# Mutating a minibinder against a Roseomonas DUF2190 family protein

The target is a DUF2190 family protein from Roseomonas.

Target sequence: MQNFVQVGEQLRFTAPRDLASGEGVIVGAYFLVSTTAVKSGQQGIGRRVGVVRQPKATGALTEMQKVYWDDTNKVVTGTATGNRLIGASTKAQASADATVEVCLSGQPV

Starting minibinder: MSKKEADAVLVAAVPRFIKKYGLKEAEVRRHVGYFMMKTEDRIDDSTTDETVISAFERYLRRQLQ

Predicted complex (target, then binder):
């Protein structure tokens, strides 16, 4: 297949801000998790799919519950309104838990 | 100290850092989350409430600069 470029689980992207390794970021239509630290305006590599850990807003989550990215506070939340669907929690999480494991849907958000 | 205990200790300390640094709850929680993601493998039997809180506060100060 001559028009195949790559598998697409990770994508090259231009960083819209300074990012540390493991930070979630909205880039155009996708939610990505940066695999490296990268300065604003430079090329990074972001994971589009897979199970990733991210900071979590207050609020209990059930196993396999839909989760959303709050791009204002840069955290994952169970609250749909005003936020972008990025996948589902792979584990039940207590309301106060600081992090969540998310299986990323990889769809445009 | 276990990773889950460290998480609980830091989350319980969130109001302290909201007040001390004038931050929103969500912002402090975000930093707790990233701190745990970066450092939890170094949490061991010698880690205490005081040492983990001190390490987090040093991390937080670095993020605020």
């Amino acid at each position: 297949m001559q028009n195949f470029v790559q598998v697409g689980e990770q994508l090259r992207f231009t960083a819209p801000r300074d990012l540390a390794s493991g930070e979630g970021v909205i880039v155009g239509a996708y939610f990505l998790v940066s695999t490296t630290a990268v300065k604003s305006g430079q090329q990074g590599i972001g994971r589009r799919v897979g199970v990733v850990r991210q900071p979590k807003a207050t609020g209990a989550l059930t196993e396999m519950q839909k989760v959303y990215w709050d791009d204002t506070n840069k955290v994952v939340t169970g609250t749909a309104t005003g936020n972008r669907l990025i996948g589902a929690s792979t584990k039940a999480q207590a309301s106060a838990d600081a992090t969540v494991e998310v299986c990323l849907s990889g769809q445009p958000v | 100290m276990s990773k889950k205990e460290a998480d609980a200790v830091l989350v319980a300390a969130v109001p302290r850092f909201i007040k001390k640094y004038g931050l929103k709850e969500a912002e402090v929680r975000r930093h707790v989350g990233y701190f745990m993601m970066k450092t939890e493998d170094r949490i061991d039997d010698s880690t205490t409430d005081e040492t983990v809180i001190s390490a987090f506060e040093r991390y937080l100060r670095r993020q605020l600069q």

All structures and changes in binding here are computed predictions, not measurements.

## G33R/M37Y

What do two larger side chains do to the binder's second helix? G33R/M37Y is predicted to be strongly deleterious. Originally, Gly33 grazes the target's Pro55, Ala98 and Thr99, and Met37 rests against its Arg53 and Gln54. The mutant cannot be placed reliably, perhaps because the added bulk holds the helix away.

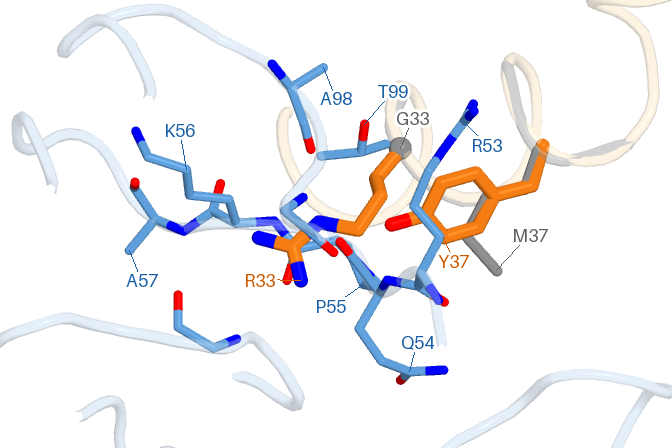
G33R/M37Y laid onto the earlier pose near target Arg53, Pro55 and Ala98, with old side chains gray, new ones orange and target residues blue. Each close-up shows one of several predicted models, with close polar atoms joined by dashes; a bond that most other predictions lack is treated as absent in the text.

## R29S/Y34E

How does R29S/Y34E fare on the same helix? It underperforms badly in silico. Arg29 hydrogen-bonds to target Thr58 and the backbone of Lys56, Ala96 and Asp97, while Tyr34 lies against target Glu23 and Pro55. The mutant's pose is uncertain, but serine may be too short, and glutamate may repel Glu23.

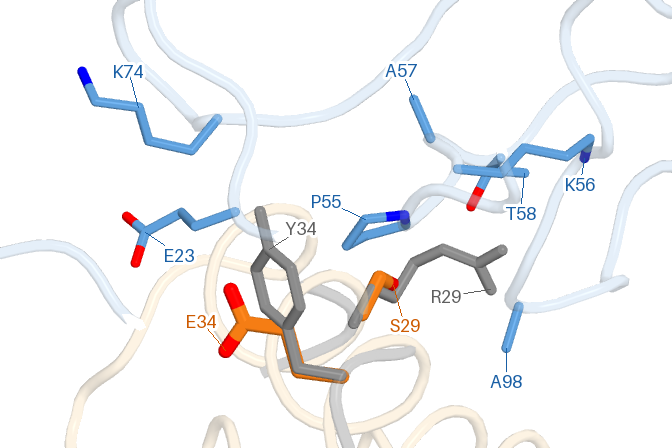
R29S/Y34E with target Glu23, Pro55, Lys56 and Thr58.

## V11Y/R30K/K38F

What about changing both helices with V11Y/R30K/K38F? This mutant is predicted to bind more weakly. Lys30 still meets target Lys74 and Val75, but loses arginine's contact with Pro55 and its bond to the Asn73 backbone, suggesting that charge alone is insufficient. In the first helix, Tyr11 keeps target Ala96 but loses Ala98. Position 38 remains peripheral.

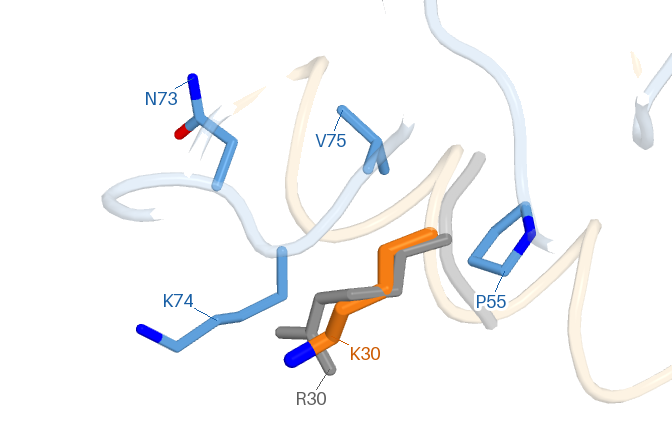
R30K with target Pro55, Asn73, Lys74 and Val75.

## K24L/G33Y

Is there room for K24L/G33Y? The prediction is for much weaker binding, with no dependable pose. Lys24, in the binder's loop, has no lasting target contact to lose, so suspicion falls on the ring added where Gly33 approaches the target.

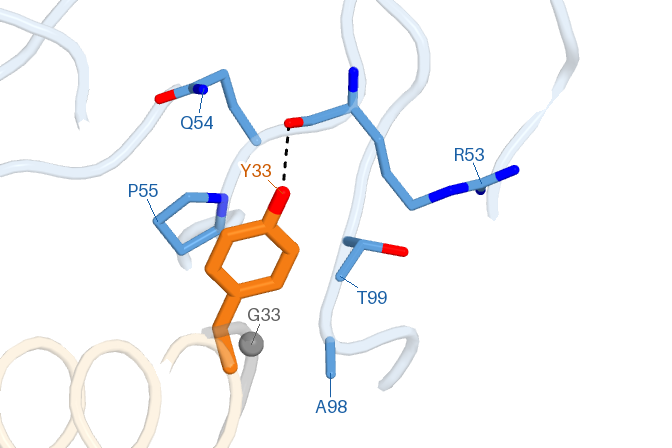
G33Y with target Pro55, Ala98 and Thr99.

## D7A/K24R/R30I

Where does D7A/K24R/R30I land? Far behind the starting design in silico, and its placement is unresolved. Alanine removes a negative charge near target Asp97, but also Asp7's hydrogen bond to the target's Ala98 backbone. Isoleucine likewise cannot supply Arg30's bond. Either loss could matter, while Arg24 replaces a residue with no regular contact.

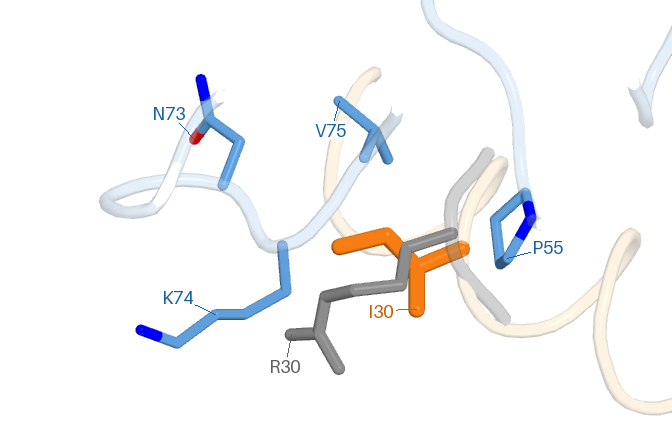
R30I with target Pro55, Asn73, Lys74 and Val75.

## E25I/M37F

Does the second helix welcome the hydrophobic pair E25I/M37F? It is predicted to be deleterious. Isoleucine cannot reproduce Glu25's hydrogen bond to target Thr58, and a rigid ring may fit Arg53 and Gln54 less well than flexible methionine. Without a trustworthy pose, both explanations are tentative.

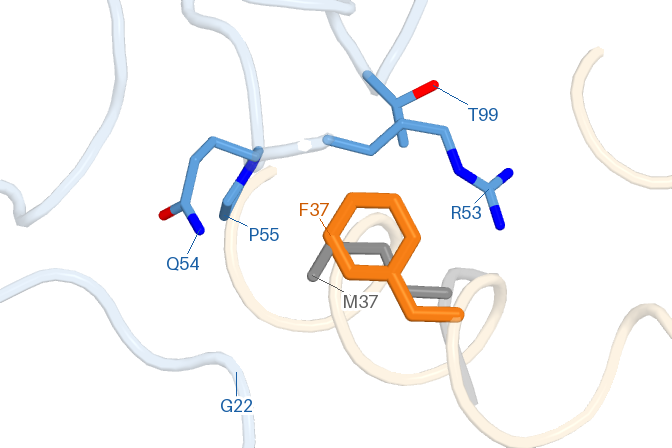
M37F with target Arg53, Gln54 and Pro55.

## R30I/K38R

What happens with R30I/K38R? The mutant is predicted to bind far more weakly, and no clear binding mode emerges. K38R conserves the charge of a residue that only skims target Ala20, making the loss of Arg30's reach and hydrogen bonding the likelier cause.

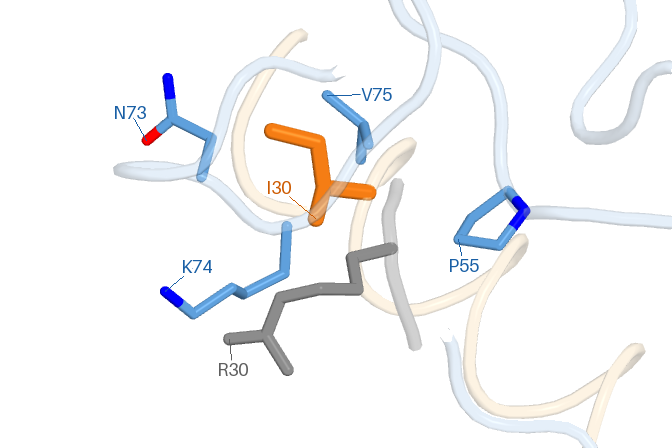
R30I with target Pro55, Asn73, Lys74 and Val75.

## G33L/M36E

Can the second helix accommodate G33L/M36E? The pair is predicted to be highly deleterious. Met36 only brushes target Arg53, which glutamate could in principle attract. However, the mutant has no convincing pose, and leucine may crowd the target's Pro55 and Ala98.

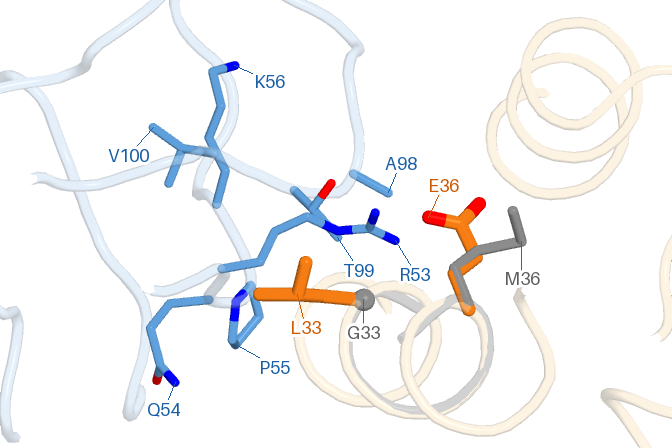
G33L/M36E laid onto the earlier pose near target Arg53, Pro55 and Ala98.

## R29N/G33K

How do the polar replacements R29N/G33K compare? They underperform by a wide margin in silico, leaving the pose in doubt. Asparagine may fall short of the target backbone that Arg29 reaches, while lysine again adds bulk in place of Gly33.

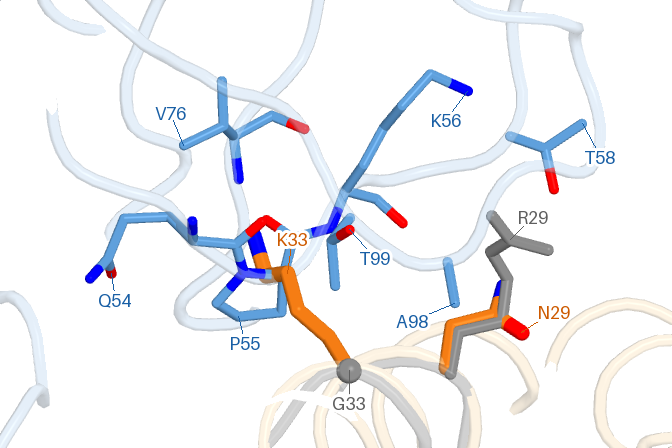
R29N/G33K laid onto the earlier pose near target Pro55, Lys56, Thr58 and Ala98.

## A26I/R29Q

What does A26I/R29Q do early in the second helix? It is predicted to bind more tightly, and becomes the best design so far. Gln29 keeps the bonds to the target's Lys56 and Asp97 backbone, though not those to Ala96 and Thr58, and removes a positive charge beside Lys56. Ile26 adds target Val75 to alanine's contact with Asn73. Less repulsion or better packing could explain the gain.

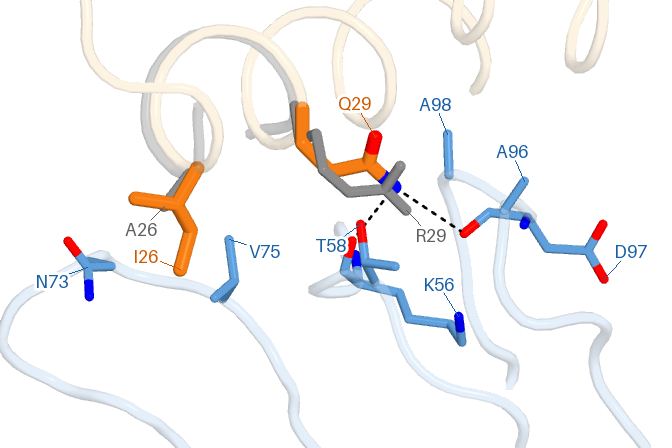
A26I/R29Q with target Lys56, Asn73, Val75 and Asp97.

## K3P/D7E/T39V

Does K3P/D7E/T39V make a difference? It outperforms the best design so far in silico, and all three mutations carry forward. Like aspartate, Glu7 bonds to the target's Ala98 backbone and sits near the negative Asp97. Positions 3 and 39, in the first and second helices, make no persistent target contact before or after. Binder Glu25 regains a bond to target Thr58 that had lapsed, but the contacts offer no clear explanation.

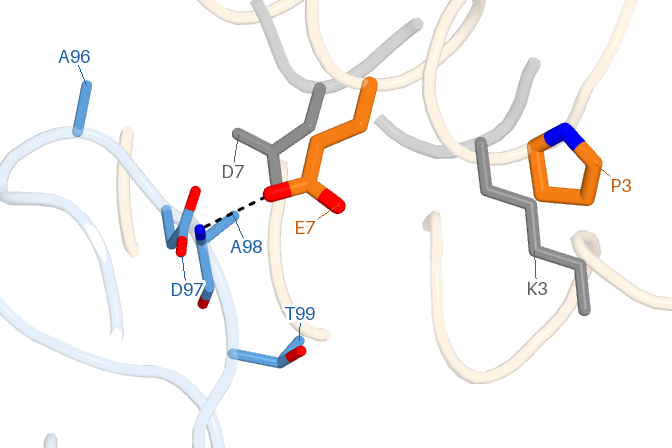
K3P/D7E with target Ala96, Asp97, Ala98 and Thr99.

## Q29E/Y34L

How does the design respond to Q29E/Y34L? The pair is predicted to be neutral and is not kept. Glu29 trades glutamine's backbone bonds for one to target Thr58. Leu34 retains target Pro55 but leaves Glu23, which now forms a salt bridge with binder Arg30. Gains and losses may cancel.

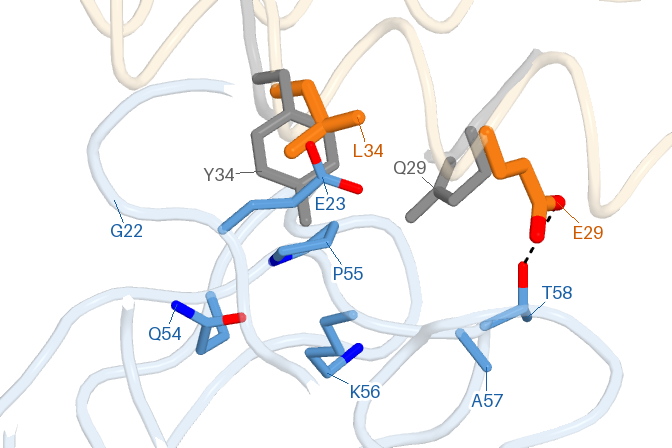
Q29E/Y34L with target Glu23, Pro55, Lys56 and Thr58.

## G33W/Y34R

What comes of the neighboring mutations G33W/Y34R? Much weaker binding is predicted. Trp33 touches target Gly22, Gln54, Pro55 and Thr99 and bonds to the Arg53 backbone, while Arg34 leaves Glu23 and Pro55 for Ala20. Meanwhile, binder Lys4 loses a salt bridge to target Asp97, and Arg30 its bond to Asn73. Tryptophan seems to gain its contacts by disturbing the wider fit.

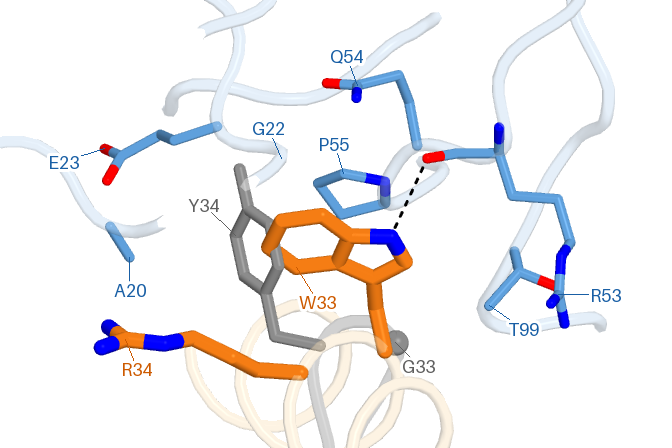
G33W/Y34R with target Ala20, Gly22, Arg53, Pro55 and Thr99.

## K24Y/Y34R

And with a different partner, in K24Y/Y34R? This mutant performs about as well in silico as the best design so far, which stays. Arg34 preserves tyrosine's contacts with target Glu23 and Pro55, and position 24 remains unengaged. That points to Trp33 as the previous mutant's main problem.

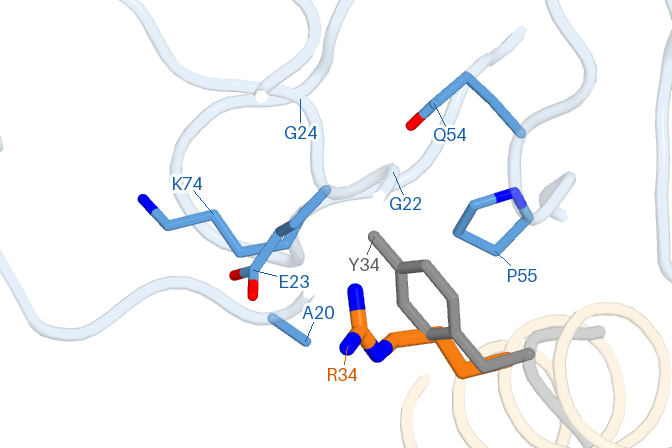
Y34R with target Glu23, Pro55 and Lys74.

## I26A/V32I

What follows from moving bulk along the second helix with I26A/V32I? The change is predicted to be beneficial and is carried forward. Restored Ala26 keeps target Asn73 but gives up Val75, so that contact appears dispensable. Ile32 leans on target Ala98, as valine did. Binder Lys24 gains a hydrogen bond to Asn73, and Glu25 nestles against Thr58, perhaps reflecting a better-seated helix.

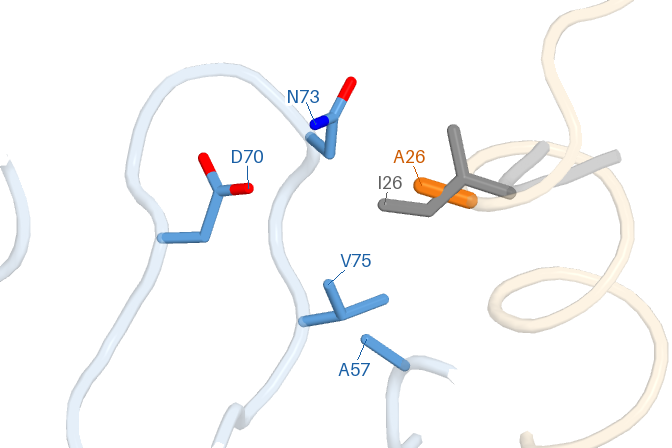
I26A with target Ala57, Asn73 and Val75.

## K24Q/E40H

Can K24Q/E40H stand in for two charged residues? It is predicted to bind much more weakly than the best design so far. Gln24 loses lysine's new bond to target Asn73. Late in the second helix, His40 hydrogen-bonds to target Arg53 but gives up glutamate's salt bridge. Both losses plausibly contribute.

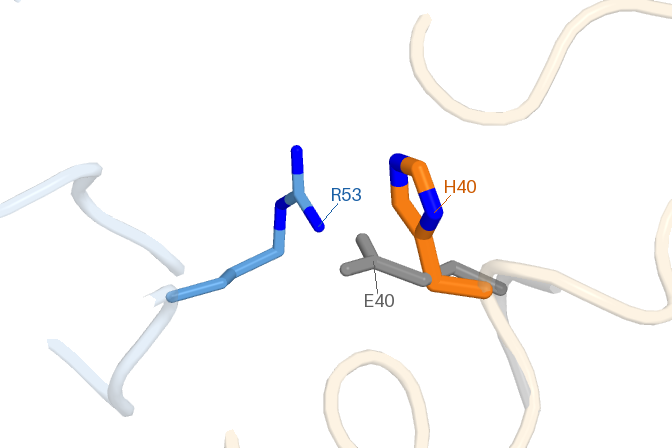
E40H with target Arg53, the old binder laid onto the new pose.

## K24P/R30L

What is the effect of K24P/R30L? The mutant underperforms severely in silico and cannot be positioned with certainty. Lys24 and Arg30 both hydrogen-bond to target Asn73, which neither replacement side chain can do. Proline may also reshape the binder's loop.

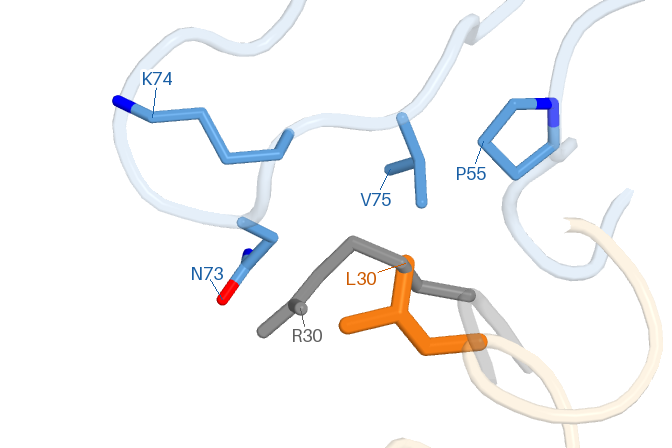
R30L with target Pro55, Asn73, Lys74 and Val75.

## Q29M/M37Q

Are glutamine and methionine interchangeable in Q29M/M37Q? The swap is predicted to be strongly deleterious, with an uncertain pose. Methionine lacks the amide that bonds to the target's Lys56 and Asp97 backbone. Glutamine may be too polar to replace Met37 against target Arg53, Gln54 and Thr99.

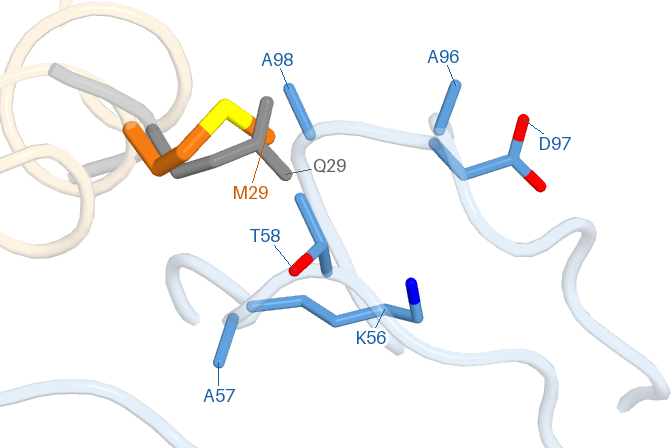
Q29M with target Lys56, Thr58 and Asp97.

## E25V/M37Q

How does E25V/M37Q turn out? Predicted binding is far weaker. Val25 loses the hydrogen bond to target Thr58 and hardly reaches it. Gln37 bonds to the target's Arg53 backbone but forfeits methionine's packing, apparently a poor trade, although the two effects cannot be separated.

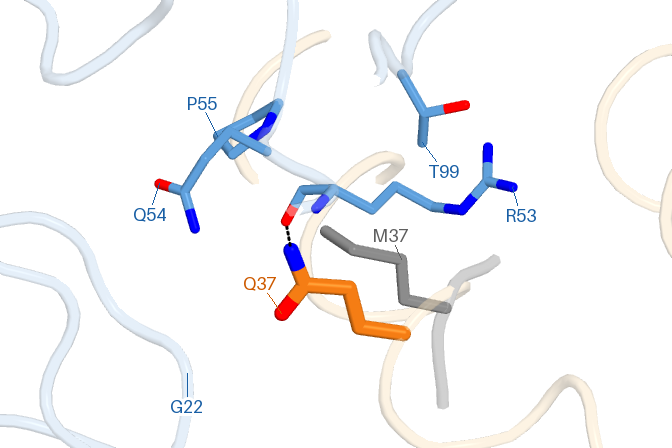
M37Q with target Arg53, Gln54 and Thr99.

## The best design and what the target wants

The best design overall carries K3P/D7E/R29Q/V32I/T39V. It far outperforms the starting design in silico, and its interface is predicted with confidence.

Final sequence: MSPKEAEAVLVAAVPRFIKKYGLKEAEVQRHIGYFMMKVEDRIDDSTTDETVISAFERYLRRQLQ

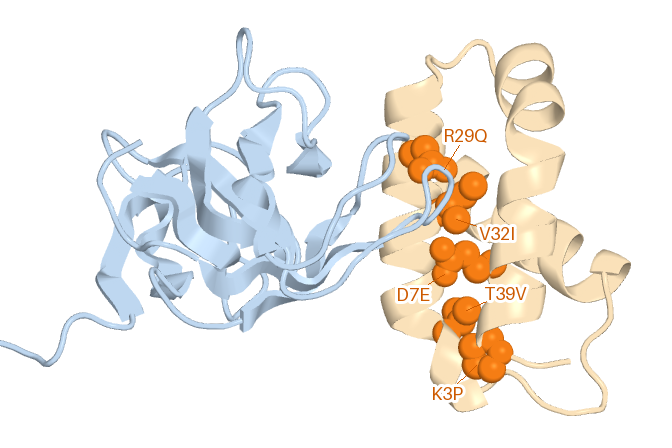
The final complex, with the target pale blue, the binder pale orange and side chains that differ from the start as orange spheres.

Because mutations came in groups, individual preferences are inferences. The predictions favor a second helix that stays close to the target, with glycine at 33 and flexible methionine at 37 against the target's Arg53, Gln54 and Thr99. They favor arginine at 30, spanning target Pro55, Lys74 and Val75 while bonding to Asn73. Position 29 suits a polar side chain of sufficient reach, with glutamine bonding to the target's Lys56 and Asp97 backbone and glutamate apparently tolerated.

Around this center, the favored design pairs binder Glu25 with target Thr58, Glu40 with Arg53, Lys24 with Asn73, Lys4 with Asp97, and Glu7 with the Ala98 backbone. Binder Val11 and Ile32 provide hydrophobic contact with target Ala96 and Ala98, and alanine suffices at 26. Position 34 appears to accept tyrosine, leucine or arginine against target Pro55.

The predictions argue against bulk at 33, replacing Arg30, rings or glutamine at 37, short or nonpolar side chains at 29, hydrophobic residues at 25, and giving up Glu40's salt bridge.